# Nanobody edits against an HPt domain-containing protein

The target is an HPt domain-containing protein from a Marinilabiliales bacterium.

Target sequence: MKLINDQSFNESFSYFDKEIVVEIIDIFLNEYEERLSTIKKSIDELDFQNLKFHAHSLKGVVANFSAPKVQDIAKQLENKGTDSINENLHEDFQELDKLVRTMVDEISVLRENYV

Starting nanobody, numbered sequentially rather than by an antibody scheme: EVQLVESGGGLVQPGGSLRLSCAASGFTLIFYVDAWFRQAPGKEREGVSGIDSDDGYTYYADSVKGRFTISSDNAKNTVYLQMNSLRPEDTAVYYCARSPFGFSVGSKSQKPEYWGKGTLVTVSS

Folding the sequences together gives this model.
Amino acid sequence: MKLINDQSFNESFSYFDKEIVVEIIDIFLNEYEERLSTIKKSIDELDFQNLKFHAHSLKGVVANFSAPKVQDIAKQLENKGTDSINENLHEDFQELDKLVRTMVDEISVLRENYV
Amino acid sequence: EVQLVESGGGLVQPGGSLRLSCAASGFTLIFYVDAWFRQAPGKEREGVSGIDSDDGYTYYADSVKGRFTISSDNAKNTVYLQMNSLRPEDTAVYYCARSPFGFSVGSKSQKPEYWGKGTLVTVSS
């Protein structure tokens, strides 16, 4: 399934130098596993404040990559952190992990348009 | 064309106040963090404060907490830094920046997403 809307992705970065876009992509490619691990740890510990903060941060980054399904699941986790809801957190995380890794594959391909 | 234009710098005595402004234009980002950085003579550029575009979450470097306040006016696409109780060590060129990731305080690899030209703040007797 295609997660990233290529046109929206290109519009979000339309005023950036291509080398800056590559740097932005590479920072995320180097950080996404730690981001996922931190969210999982927040869920395992029922640390709702950190769950909210880290899900919010990921949601923001993903919005710029134009992947609305990834954005939606990150928003769900952010909302559960905000409201301290302990329901289906691990199921939501498994969906997030799967979708983020799929998005990472798509971003790796899109990166070649900016090299 | 993407632009960030800082204003409000100047010469002020210790204990004084200044308010910096940063006007942004030409950006198409959905989510961003606006941030202030500063660079003193002979030092590396360091993060001062940031504010995110979504819920207004703010961040401050420890050295400025309680003295500086960041705020934004999204209708004017402008971010502000209110600097109170200024000290000589606050002397620096202050830059605003807009980032799709968020404010990274203390990072030595602070590559420009986009930066303004800077505004000089001098705190001196």

All structures and binding changes described here are computational predictions, not experimental observations.

## CDR1 and the CDR3 periphery

The first design makes the edit T28P in CDR1, where the binder's Thr28 hydrogen-bonds to the backbone of target Ser12 and rests against Tyr15. The edit is predicted to be neutral and is not kept. Proline has no hydroxyl to offer, so that bond may matter little, although the variant cannot be placed reliably on the target.

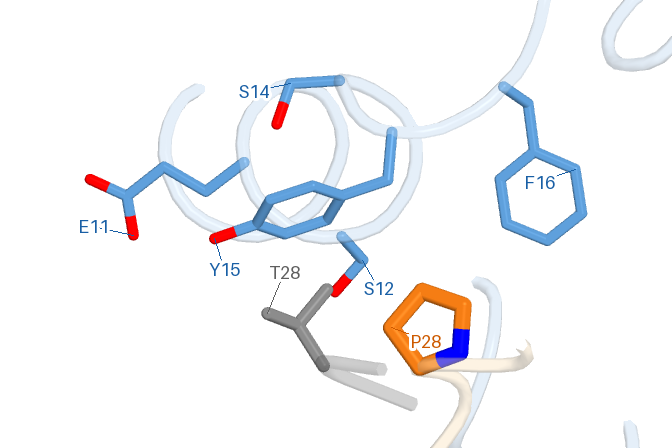
T28P near target Ser12, Tyr15 and Phe16, with the old side chain in gray, the new one in orange and target residues in blue. In every panel, a dashed line is a polar contact in that particular model; the discussion ignores those that don't recur across predictions.

F27L replaces a neighboring residue that has no consistent target contact. This design outperforms the start in silico and becomes the parent sequence. Leu27 meets target Phe16, and the backbone of binder Phe101 gains a hydrogen bond to Arg35. Thr28 loses its contacts, and binder Pro100 leaves Ile24. The smaller, more flexible leucine may fit better against the target's aromatic ring.

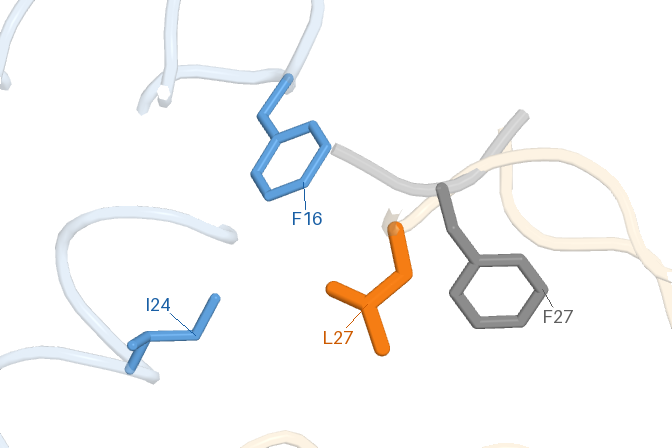
F27L near target Phe16 and Ile24, with the old binder laid onto the new pose.

In CDR3, Y114R changes a tyrosine that only grazes target Ile20. The edit is predicted to diminish binding and is dropped. No dependable pose emerges, so contacts cannot explain the loss, though a charge may be ill suited to this nonpolar edge.

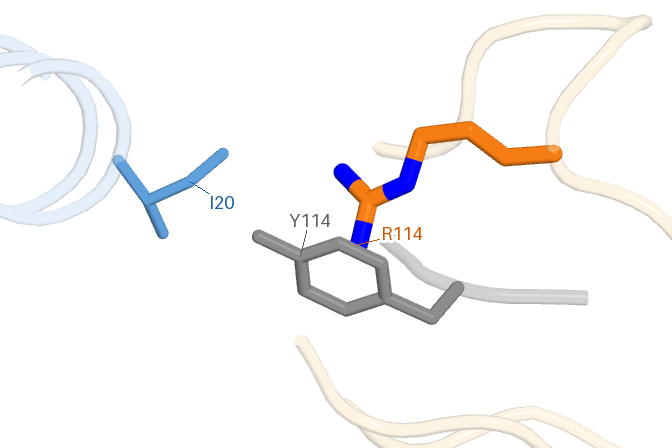
Y114R near target Ile20, with the variant laid onto the earlier design's pose.

The next design combines F31W in CDR1 with S107T in CDR3. Phe31 lies against target Gly60 and Val61 and hydrogen-bonds to Asn64 through its backbone, while Ser107 has no stable contact. The pair is predicted to boost binding greatly, and both edits enter the parent sequence. Trp31 keeps the old contacts and extends to target Ser57, whereas Thr107 still makes no lasting contact. Glycine leaves room on a helix surface that a broad indole could fill, making F31W the likelier contributor, but neither edit is tested alone.

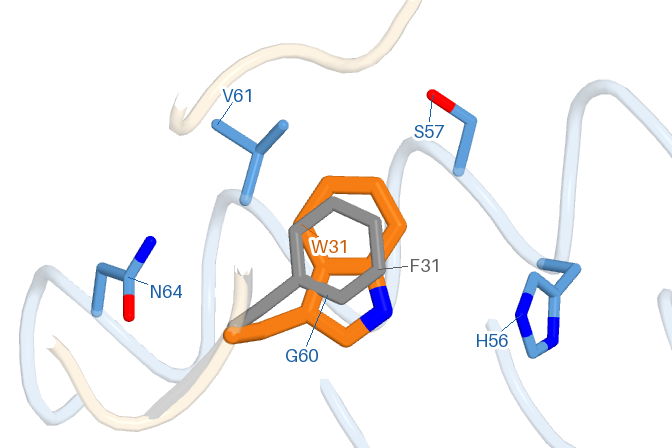
F31W beside target His56, Ser57, Gly60, Val61 and Asn64.

## The Phe53 flank and the hydrophobic center

Y59I alters a CDR2 tyrosine that leans on target Phe53. The design underperforms in silico and is set aside. Ile59 has no steady partner, binder Leu29 and Tyr57 lose target Phe13 and His56, respectively, and the Phe101 backbone loses a hydrogen bond to Ser57. New contacts from binder Thr28 and Asp54 apparently fail to compensate. Isoleucine may be too short to reach the Phe53 ring.

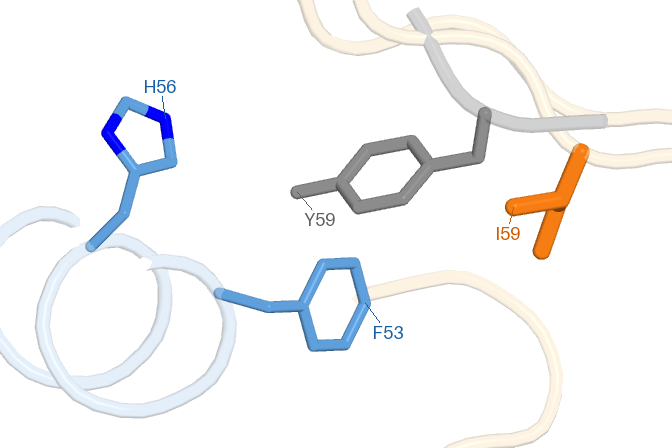
Y59I with target Phe53 and His56.

L29V shortens a CDR1 side chain that sits against target Phe13, Phe16 and Asn64. It is predicted to be deleterious, and leucine stays. Val29 no longer reaches Phe13, the bond from binder Phe101 to Ser57 disappears, and binder Asp55 approaches the like-charged target Glu78. Looser packing may account for part of the loss.

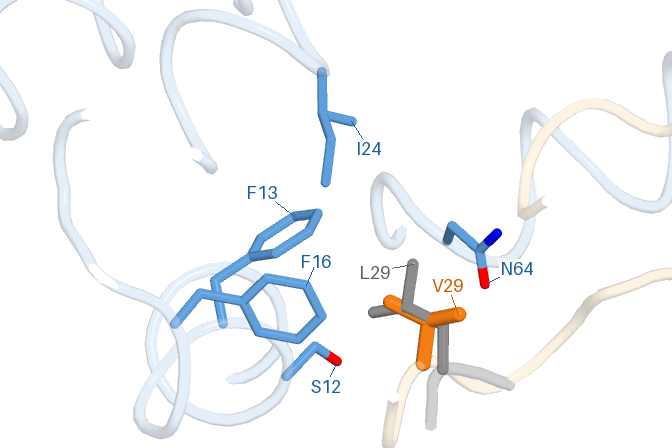
L29V among target Ser12, Phe13, Phe16, Ile24 and Asn64.

F101V changes a CDR3 residue whose ring nestles among target Ile24, Ile27, Phe28, Glu31 and Val61, and whose backbone bonds to Arg35 and Ser57. The parent sequence outperforms this design in silico and is retained. Val101 preserves only the Ile27 contact and the Arg35 bond, although binder Pro100 now touches Ile24. Valine probably leaves much of this largely hydrophobic pocket empty.

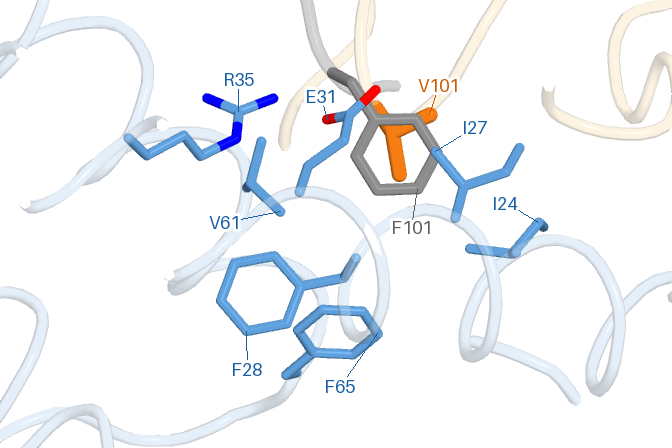
F101V with target Ile24, Ile27, Phe28, Glu31, Arg35, Val61 and Phe65.

Y59L returns to the tyrosine resting on target Phe53. This edit is predicted to diminish binding and is not adopted. Leu59 finds no stable contact, and the pose moves. The same neighboring interactions vanish as with isoleucine, while binder Asp54 gains His56 and Tyr114 gains Phe16. Together, the two edits suggest that hydrophobicity alone cannot replace tyrosine's reach and flat ring.

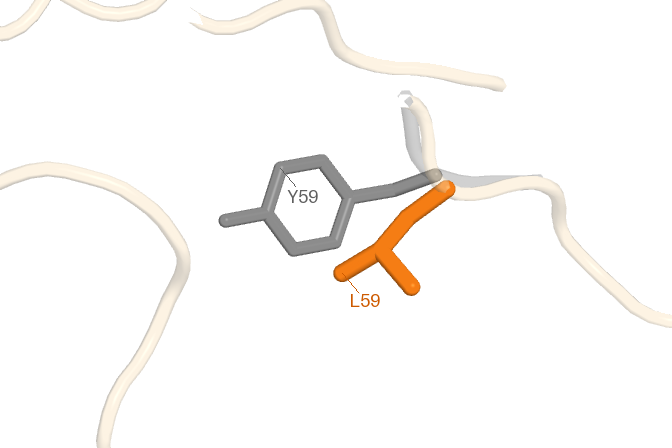
Y59L, with the old binder laid onto the new pose and no target residue close enough to be drawn.

P100R replaces a CDR3 proline that only brushes target Val61 and Asn64. The edit is predicted to be strongly deleterious and is discarded. With no reliable pose, any explanation is tentative, but arginine would bring a charge next to nonpolar target residues such as Phe16 and Ile24.

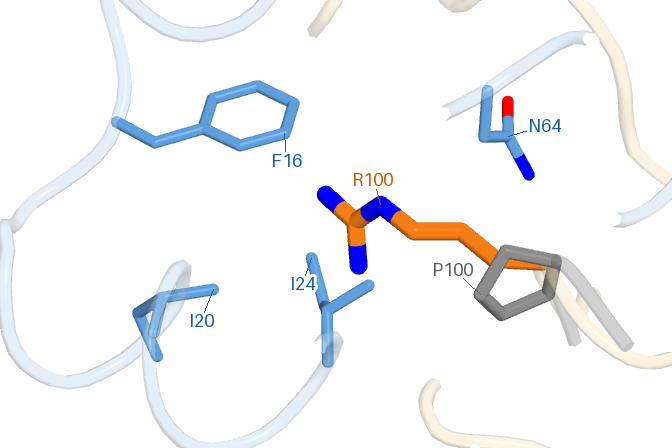
P100R near target Phe16, Ile20, Ile24 and Asn64.

## The His56 patch and CDR1

In CDR2, D55E lengthens an acidic side chain that makes marginal contact with target His56. Predicted binding is essentially unchanged, so aspartate remains. Glu55 lies against His56 and forms a salt bridge with target Lys59, but it also comes close to Glu78. Attraction and repulsion may roughly cancel.

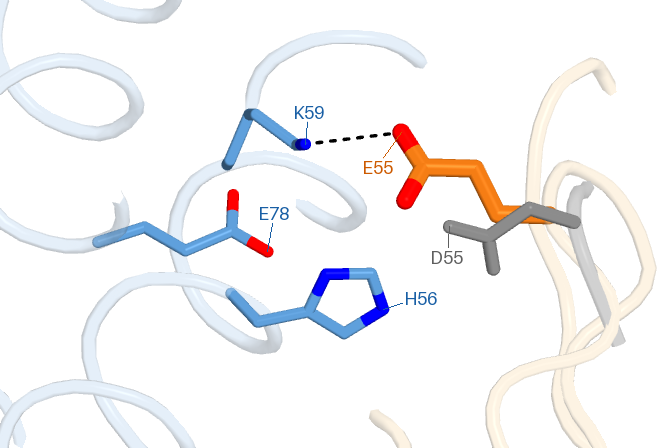
D55E with target His56, Lys59 and Glu78.

L29T and W31Q are introduced together. Leu29 contacts target Phe13, Phe16 and Asn64, while Trp31 covers Ser57, Gly60 and Val61 and bonds to Asn64 through its backbone. The design underperforms by a wide margin in silico, and neither edit is kept. Its pose is uncertain. Exchanging two hydrophobic side chains for smaller, polar ones plausibly strips CDR1 of its packing, but their separate effects are unknown.

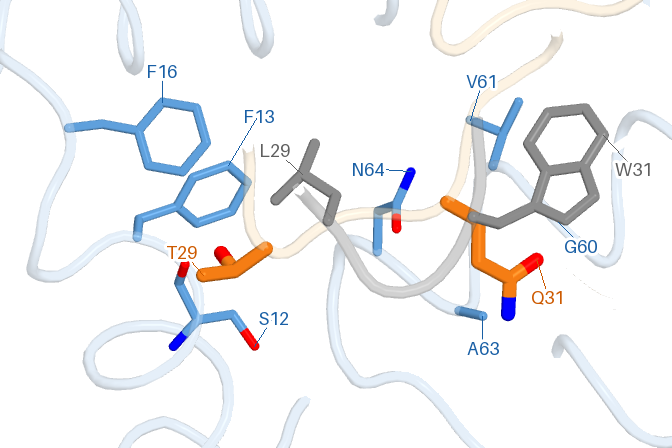
L29T and W31Q near target Phe13, Phe16, Gly60, Val61 and Asn64, with the variant laid onto the earlier design's pose.

L29I swaps the same leucine, in contact with target Phe13, Phe16 and Asn64, for its isomer. The edit is predicted to be deleterious, leaving the parent sequence in place. Like valine, Ile29 misses Phe13, and binder Phe101 again loses its bond to Ser57, although binder Val105 and Pro112 pick up Arg35 and Ile24, respectively. Since side-chain size is preserved, branching close to the backbone may be the drawback in this setting.

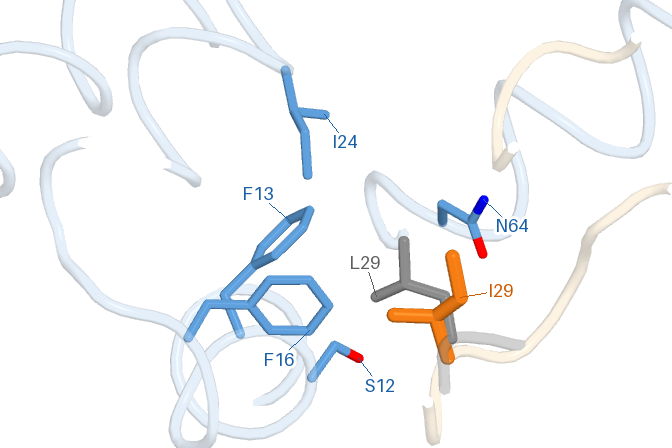
L29I among target Ser12, Phe13, Phe16, Ile24 and Asn64.

D52E extends a CDR2 aspartate that hydrogen-bonds to target His56. The change is predicted to be neutral and is not carried forward. Glu52 keeps the bond and adds packing against the histidine, but binder Trp31 and Phe101 both lose hold of Ser57. The gain and the losses may offset each other.

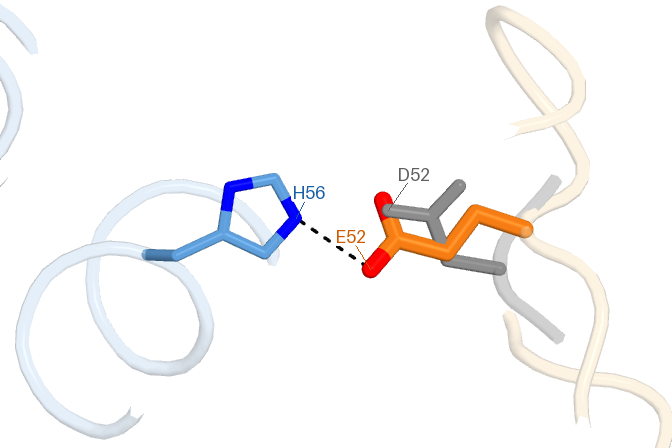
D52E beside target His56.

## The surface around Ile24 and Phe16

P100F places an aromatic ring where the binder's proline skims target Val61 and Asn64. It is predicted to be beneficial, and this design becomes the parent sequence. Phe100 settles against target Ile24 and the pose shifts. Binder Leu27 reaches Tyr15, Asp52 packs against His56, and Asp54 forms a salt bridge with Lys59, while Ile30 loses Ala63 and Phe101 loses its bond to Ser57. The contrast with arginine suggests that this site accepts bulk if it is nonpolar.

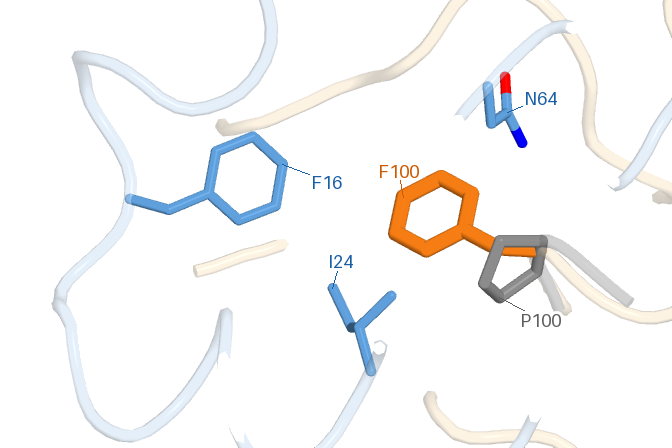
P100F near target Phe16, Ile24 and Asn64.

F101Q changes the adjacent phenylalanine, which now contacts target Ile24, Ile27, Phe28, Val61 and Phe65 and bonds to Arg35 through its backbone. The design underperforms in silico, so Phe101 is retained. Gln101 holds only Ile27 and the Arg35 bond. Binder Phe100 gains Phe16, while Tyr57 loses His56. As with valine, the backbone bond survives, pointing to lost ring packing as the likely cost.

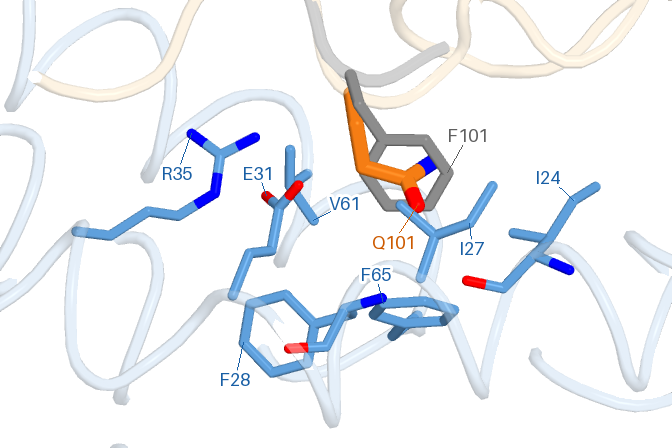
F101Q with target Ile24, Ile27, Phe28, Glu31, Arg35, Val61 and Phe65.

L29V is applied to the current parent sequence, in which Leu29 touches target Ser12, Phe13, Phe16 and Asn64. This time the edit is predicted to be neutral, and the parent sequence stands. Val29 keeps only Asn64, and binder Asp52 loses its packing against His56. The contacts do not explain why valine is now tolerated, though Phe100 may make the interface less dependent on position 29.

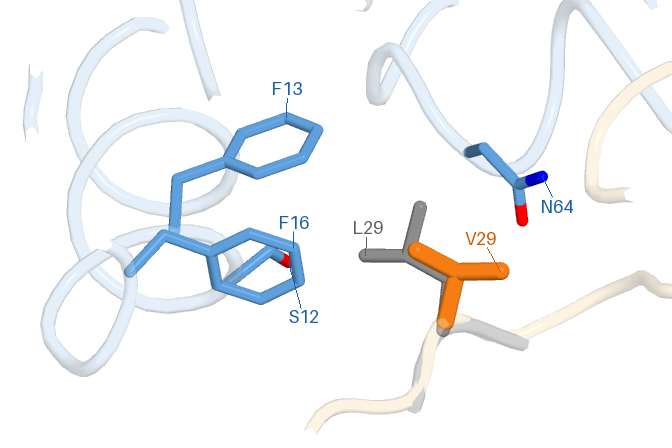
L29V among target Ser12, Phe13, Phe16 and Asn64.

## The complete interface

The best design carries F27L, F31W, P100F and S107T. It far outperforms the starting nanobody in silico, and its interface is modeled with confidence.

Final sequence: EVQLVESGGGLVQPGGSLRLSCAASGLTLIWYVDAWFRQAPGKEREGVSGIDSDDGYTYYADSVKGRFTISSDNAKNTVYLQMNSLRPEDTAVYYCARSFFGFSVGTKSQKPEYWGKGTLVTVSS

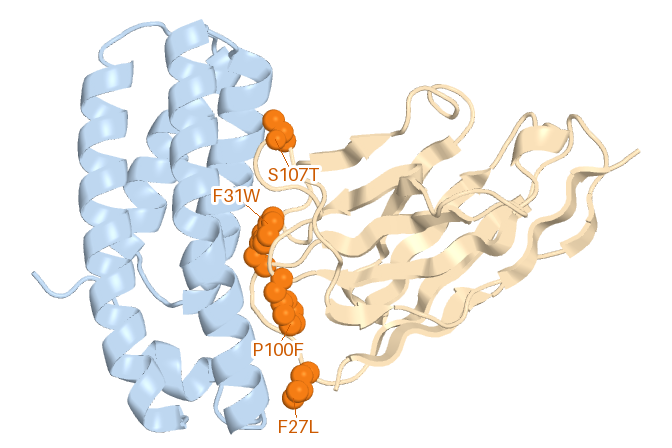
The final complex, with the target in pale blue, the binder in pale orange and side chains that differ from the start as orange spheres.

The predictions favor large nonpolar side chains at the center of this interface. In CDR3, Phe101 fills the pocket formed by target Ile24, Ile27, Phe28, Val61 and Phe65, with Phe100 alongside on Ile24. In CDR1, Leu27 covers target Tyr15 and Phe16, and Trp31, introduced together with Thr107, spans Ser57, Gly60 and Val61. Leucine is the safest choice at position 29, where it reaches target Phe13, although valine is tolerated once Phe100 is present.

Around this center, the binder backbone at positions 30 and 31 bonds to target Asn64. Acidic Asp52 and Asp54 suit target His56 and Lys59, while lengthening the acid at 52 or 55 brings no predicted gain. Binder Tyr57 rests on Phe53, and tyrosine is preferred at 59 over leucine or isoleucine. The predictions disfavor arginine at 100 or 114, a small or polar residue at 101, and polar replacements at 29 and 31 together.